Substitutions in an antibody Fv against a Paenibacillus AraC/XylS-type protein

The target is an HTH araC/xylS-type domain-containing protein from Paenibacillus, possibly a single domain of it: MTANHLSYVFKTQLGVTIHNYLKHVRIEQAKLRIFQGSQNLTEIAEDVGFSSIHLFSRTFKANVGVMPSKFAAIDSTSINK

The starting Fv, numbered sequentially along each chain, is: VH: QVQLVQSGAEVKKPGSSVKVSCKASGYSILRYLMHWVRQAPGQGLEWIGYIAVKLDVIEYNQKFKDKATITADESTNTAYMELSSLRSEDTAVYYCARSYRGFDYWGQGTLVTVSS VL: DIQMTQSPSTLSASVGDRVTITCSASSSLYHVHWYQQKPGKAPKLLIYTTSNLASGVPARFSGSGSGTEFTLTISSLQPDDFATYYCHQDKSTPYTFGQGTKVEVK

All structures and changes in binding here come from computation, not measurement.

Step 1 makes VH Y32Q and L55W, and predicted binding stays about level with the starting design, which remains the reference. In CDR-H2, Trp55 keeps the leucine's contacts with target Lys31, Leu32 and Phe35 and adds Phe71, while VH Val57 loses target Leu32. VH Gln32 only grazes the target. The patch seems to have room for a larger nonpolar side chain.

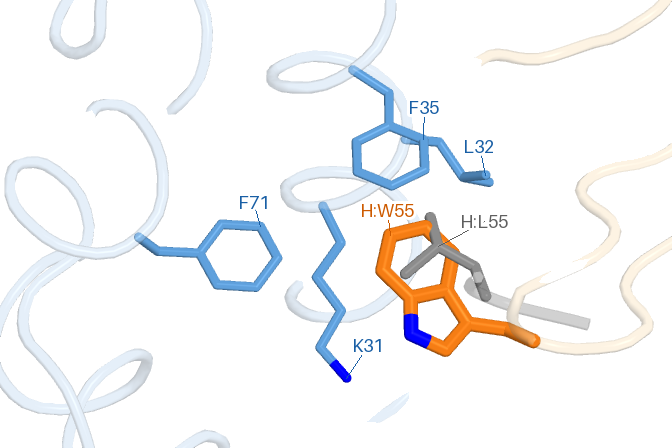
VH L55W beside target Lys31, Leu32, Phe35 and Phe71, with the old side chain gray, the new one orange and target residues blue. Here and below, any dashes link polar atoms that lie close in one sampled model; some don't hold up in repeat predictions, and the text doesn't count them.

Step 2, VH R31F with L55R, is strongly disfavored by the calculation. In the reference, VH Arg31 lies against target Asp75 and Ile79, and VH Leu55 covers the patch around target Phe35. The variant cannot be placed reliably, so its contacts offer no explanation, though a charge on that largely nonpolar patch could be costly.

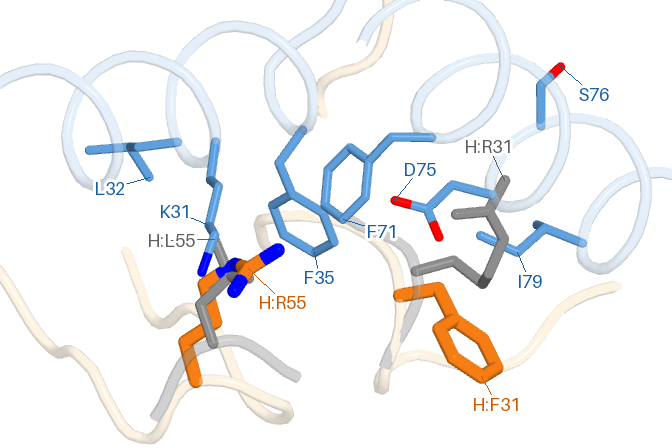
VH L55R and R31F with target Lys31, Leu32, Phe35, Asp75 and Ile79.

In step 3, VH R101Y and VL T49Q are predicted to diminish binding sharply. VH Arg101, in CDR-H3, makes a backbone-to-backbone hydrogen bond with target Gln36 and touches Gly37, while VL Thr49 rests on target Ser38. Both substitutions may disturb the fit around this loop, but the new pose is too uncertain to tell.

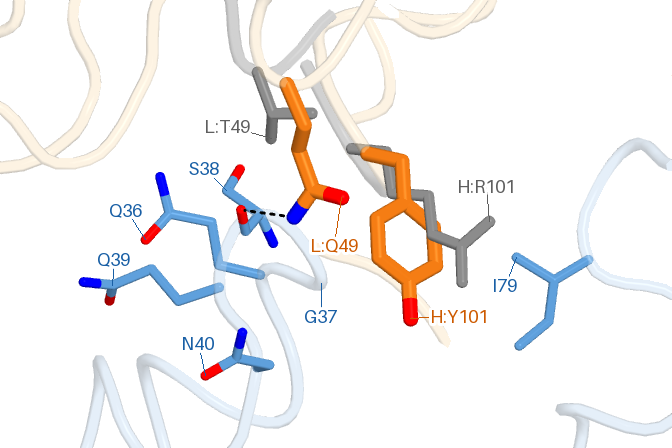
VH R101Y and VL T49Q near target Gln36, Gly37 and Ser38.

Step 4 pairs VH R31Y with VL Y30K and leaves the modelled interaction essentially unchanged. VH Tyr31 keeps target Ile79 but not Asp75. VL Lys30 forms salt bridges with target Glu46 and Asp47, replacing the tyrosine's packing along that acidic helix and its hydrogen bond to Glu46. VL His31 also loses its bond to target Ser38, so gains and losses may cancel.

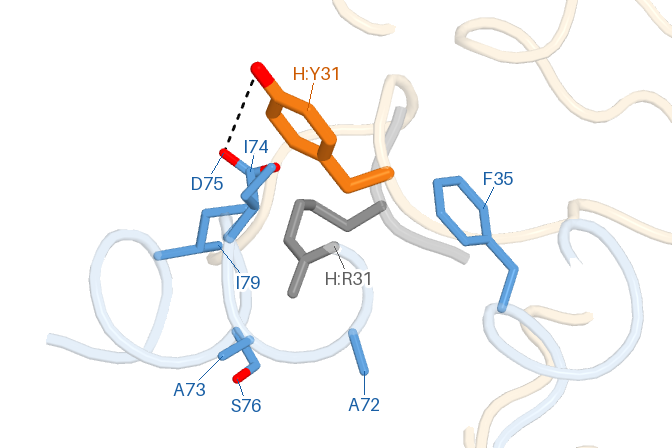
VH R31Y with target Phe35, Asp75 and Ile79.

Step 5 tries VH L30S with R31Y, and the calculation shows no real preference. VH residue 30 only brushes target Phe35 as either leucine or serine. Here Tyr31 gives up both target Asp75 and Ile79, which suggests that the arginine's contacts contribute little.

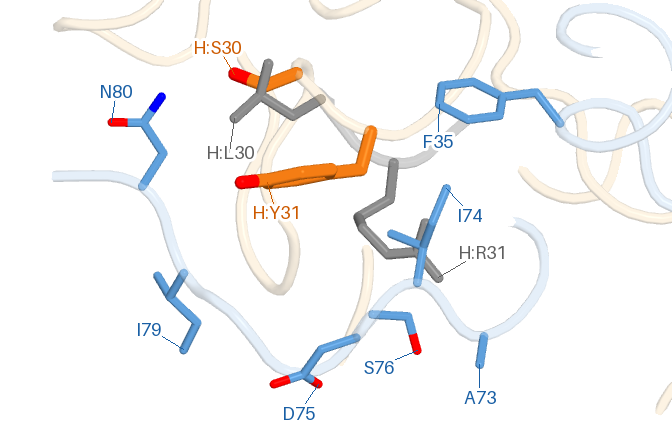
VH R31Y and L30S near target Phe35, Asp75 and Ile79.

With VH R31M and A52N in step 6, the modelled interaction gets weaker. Met31 also leaves target Asp75 and Ile79. Asn52 presses on target Leu32, which the alanine scarcely reached, and VH Leu55 loses that contact. A polar amide may be a poor partner for this leucine, although its effect is not isolated.

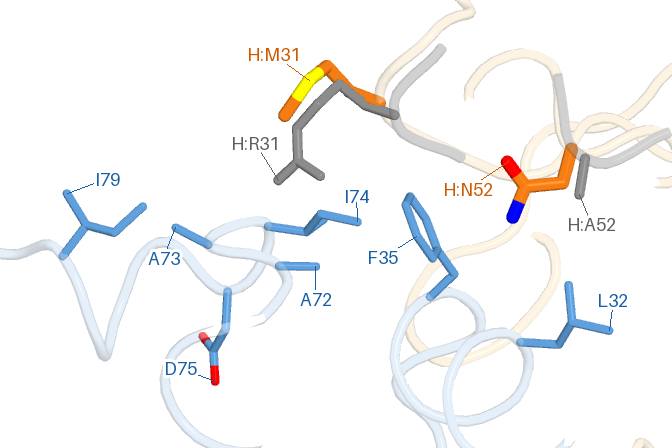
VH R31M and A52N with target Leu32, Phe35, Asp75 and Ile79.

Step 7, VL H31G plus Y95H, is predicted to diminish binding. Glycine removes the packing and hydrogen bond between VL His31 and target Ser38, and VL Thr49 loses Ser38 too. The shorter His95 no longer makes the tyrosine's hydrogen bond to target Gln36. Either loss could account for the decline.

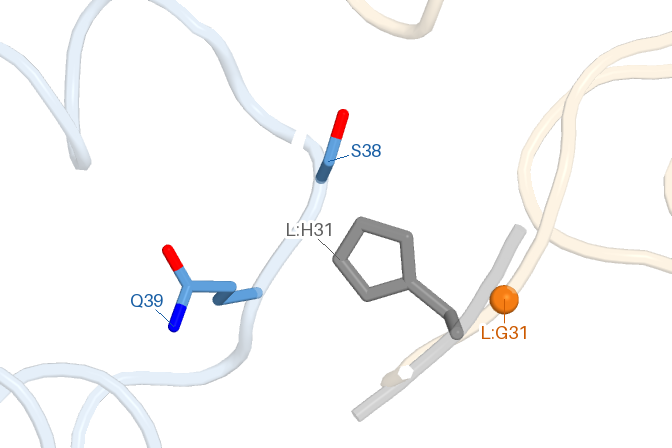
VL H31G beside target Ser38 and Gln39.

Step 8 makes VL D90E, which is predicted to boost binding and becomes the reference. This CDR-L3 residue keeps its backbone hydrogen bond to target Gln36 and now packs against it, giving up a hydrogen bond to Ser38. VL His31 switches from target Ser38 to a hydrogen bond with Glu43, and VH Leu33 gains target Leu32 as VH Val57 loses it. With the charge unchanged, the extra methylene seems to help by resettling the interface.

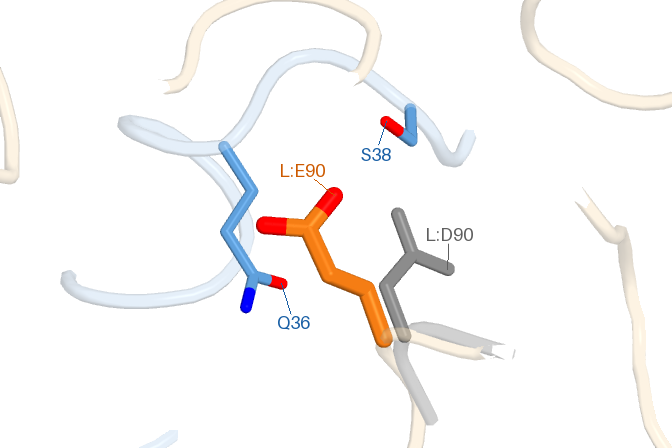
VL D90E with target Gln36 and Ser38.

In step 9, VH R31N and Y32G make the modelled interaction stronger, and both enter the reference. Asn31 trades the arginine's salt bridge with target Asp75, present in the preceding model, for a hydrogen bond to the Ser78 backbone and packing on Ser78 and Ile79. Gly32 makes only glancing contact. More of VH now meets the target's C-terminal end: Tyr27 touches Asn80, Ser28 pairs backbones with Lys81, and Arg98 bonds to the Ile79 backbone. Smaller side chains may let this segment approach, but the credit belongs to the pair.

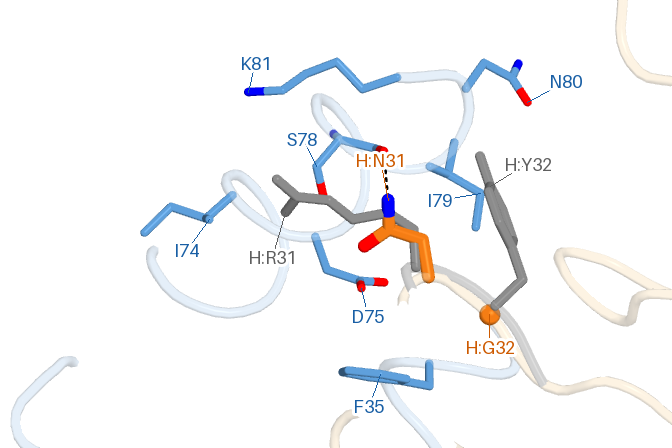
VH R31N and Y32G with target Asp75, Ser78, Ile79, Asn80 and Lys81.

Step 10 combines VH S28T and R101Y, and predicted binding falls steeply. Thr28 loses the backbone bond to target Lys81, while Tyr101 still touches target Gly37 but loses the backbone bond to Gln36. VH Tyr27 and Arg98 also release target Asn80. R101Y has now appeared in two large declines, which casts suspicion on it, though it is paired each time.

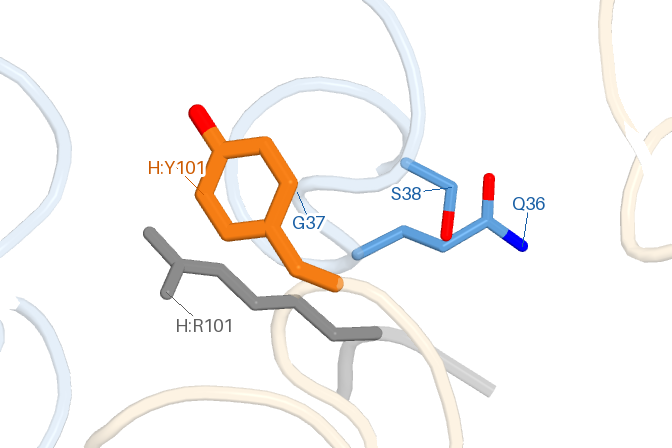
VH R101Y beside target Gln36, Gly37 and Ser38.

Step 11, VL H31Y, is disfavored by the calculation. The histidine packs against target Glu43 and hydrogen bonds to it, whereas the tyrosine lies on Ser38 and Gln39. VL Tyr30 loses Glu43 as well, and new hydrogen bonds elsewhere do not compensate. The compact, polar imidazole appears to suit this site better than the larger ring.

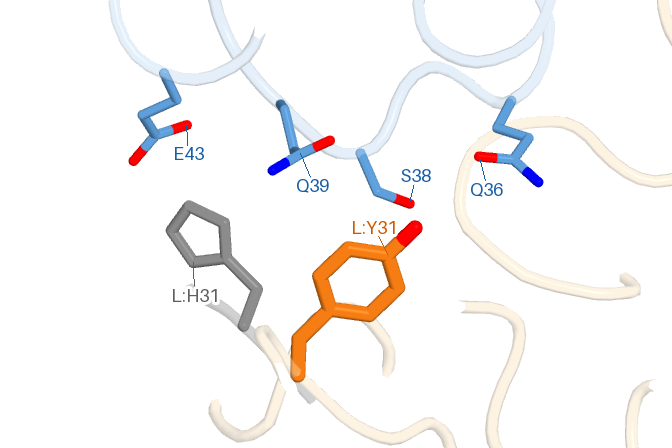
VL H31Y with target Ser38, Gln39 and Glu43.

Step 12 introduces VH N31A and VL H31L, and the modelled interaction gets much weaker. VH Ala31 still touches target Ser78 and Ile79 but cannot make the amide's hydrogen bond, and VH Tyr27 and Ser28 let go of target Asn80 and Lys81. VL Leu31 sits on target Ser38 with no bond to Glu43. Packing alone seems a poor replacement for these polar contacts.

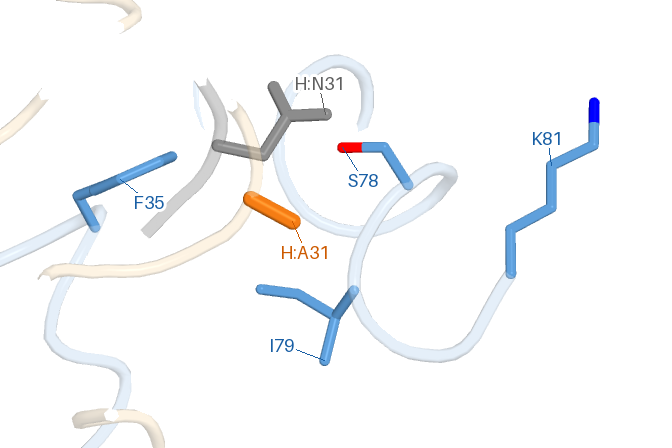
VH N31A near target Ser78, Ile79 and Lys81.

In step 13, VH L33I with L55R is predicted to diminish binding greatly. Ile33 keeps target Leu32 and Phe35 and adds Gln36. Arg55 abandons both nonpolar residues and touches only target Lys31, a like charge. Together with step 2 and the tolerated tryptophan, this points to L55R as the likelier cause.

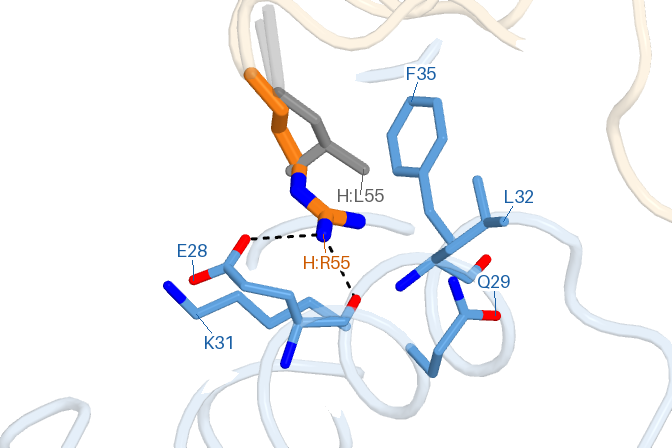
VH L55R with target Lys31, Leu32 and Phe35.

Step 14, VH S99G with VL K91R, is favored by the calculation, and both substitutions join the reference. VH residue 99 only skims target Phe35 before and after. VL Arg91 keeps the backbone hydrogen bond to target Arg33 and adds packing and a salt bridge with Asp47, while VL Glu90 loses its backbone bond to target Gln36. The guanidinium's reach plausibly explains the gain, though the glycine may contribute.

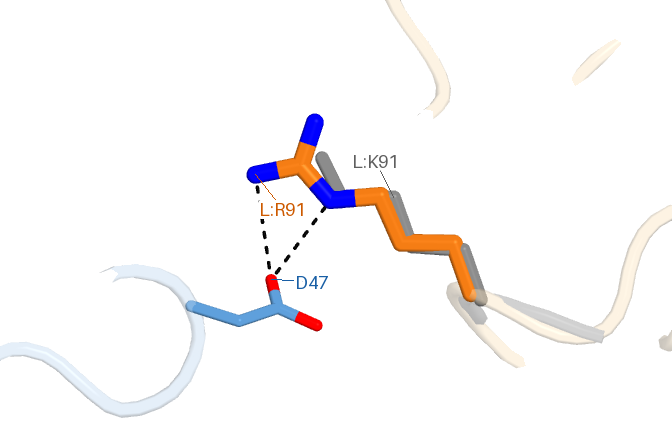
VL K91R beside target Asp47.

For step 15, VH L33E and VL T49V, the modelled interaction is far weaker. Glu33 stays on target Phe35 and Gln36 but loses Leu32, as does VH Tyr50. VL Val49 still touches target Ser38 but lacks the hydroxyl that bonded to its backbone. A carboxylate against the nonpolar patch and the missing hydrogen bond are both plausible penalties.

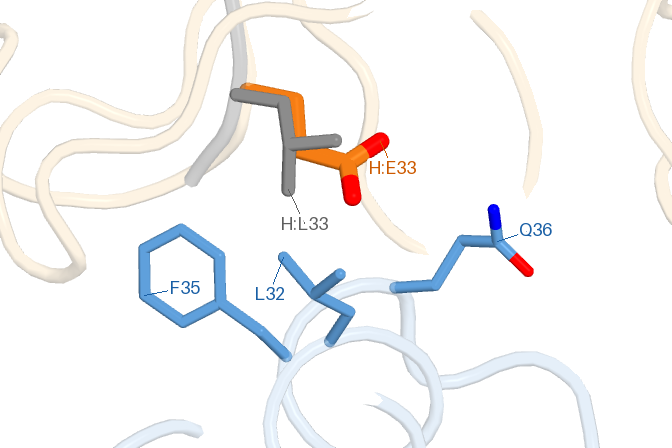
VH L33E with target Leu32, Phe35 and Gln36.

Step 16 makes VH L30I and L33P, with little change in predicted binding, and the reference stands. Ile30 remains peripheral. Pro33 retains only target Phe35, while VH Lys54 gains a salt bridge with target Asp75. Losing Leu32 and Gln36 thus seems tolerable here, suggesting that any cost of Glu33 came more from its charge than from lost packing.

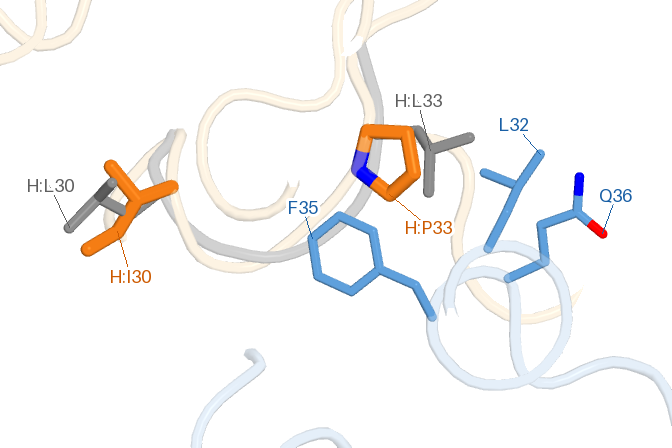
VH L33P and L30I near target Leu32, Phe35 and Gln36.

The calculation strongly disfavors step 17, VH R98Q with Y100F. Gln98 loses the arginine's hydrogen bonds to target Asn80 and the Ile79 backbone, and VH Tyr27, Ser28 and Asn31 lose their holds on target Asn80 and Lys81. Phe100 extends the tyrosine's contact with target Ile79 to Gly37, Ser76 and Asn80, which apparently cannot offset the loosened C-terminal end.

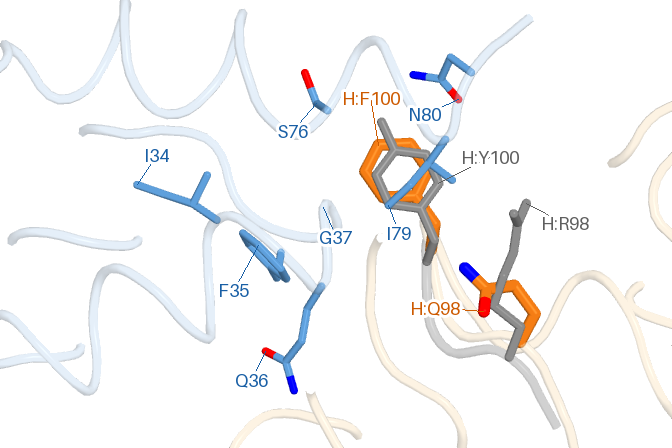
VH Y100F and R98Q with target Gly37, Ser76, Ile79 and Asn80.

Step 18, VH K54R with R98F, is predicted to diminish binding. Arg54 keeps target Phe35 and adds a salt bridge with Asp75. Phe98 makes no stable contact, and target Ile79 and Asn80 also slip from VH Asn31 and Tyr27, respectively. As in step 17, removing Arg98 is the likelier liability.

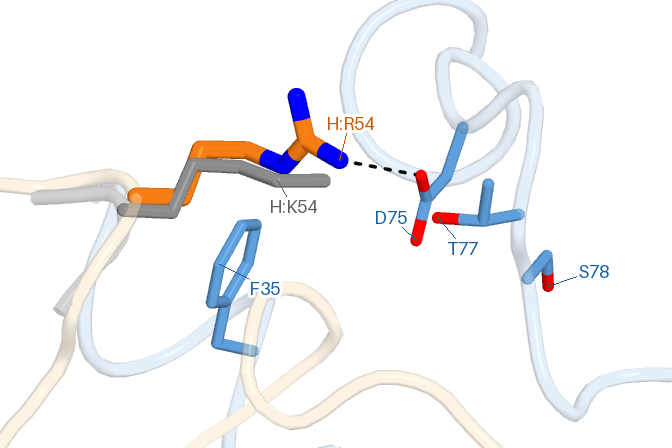
VH K54R beside target Phe35 and Asp75.

The best design is the step 14 reference, carrying VH R31N, Y32G and S99G and VL D90E and K91R. It has a confidently modelled interface and is predicted to bind far better than the start.

Its sequence is: VH: QVQLVQSGAEVKKPGSSVKVSCKASGYSILNGLMHWVRQAPGQGLEWIGYIAVKLDVIEYNQKFKDKATITADESTNTAYMELSSLRSEDTAVYYCARGYRGFDYWGQGTLVTVSS VL: DIQMTQSPSTLSASVGDRVTITCSASSSLYHVHWYQQKPGKAPKLLIYTTSNLASGVPARFSGSGSGTEFTLTISSLQPDDFATYYCHQERSTPYTFGQGTKVEVK

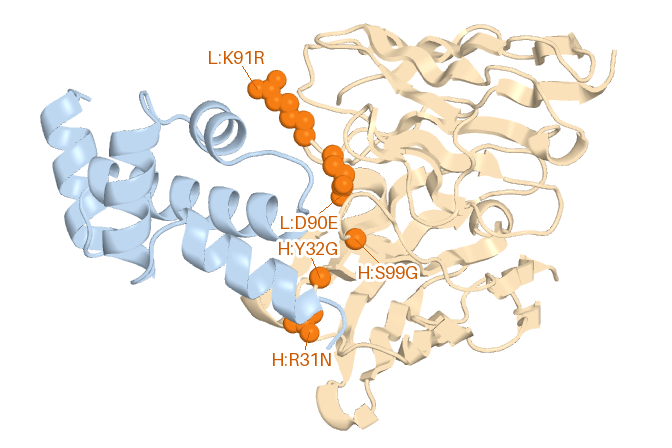
The final complex, with the target pale blue, the binder pale orange and side chains that differ from the start as orange spheres.

On the target helix bearing Leu32 and Phe35, the predictions favor uncharged, nonpolar partners: leucine or tryptophan at VH 55 and leucine or proline at VH 33, beside VH Tyr50. Around target Gln36 to Ser38, they favor keeping the hydrogen bonds from the VH Arg101 backbone and from VL Thr49 and Tyr95, with glutamate preferred to aspartate at VL 90.

The target's acidic helix is best met by hydrogen-bond donors and positive charge, with VL His31 at Glu43, VL Tyr30 at Glu46 and VL Arg91 at Asp47. Target Ser78 to Lys81 offers largely backbone hydrogen bonds, and the favored arrangement is VH Asn31 and Gly32 together with Ser28 and Arg98.

The predictions argue against arginine at VH 55, glutamate at VH 33, tyrosine at VH 101, and replacing VH Arg98 or VL His31. Of these warnings, only VL H31Y rests on a lone substitution, and the others are inferred from pairs.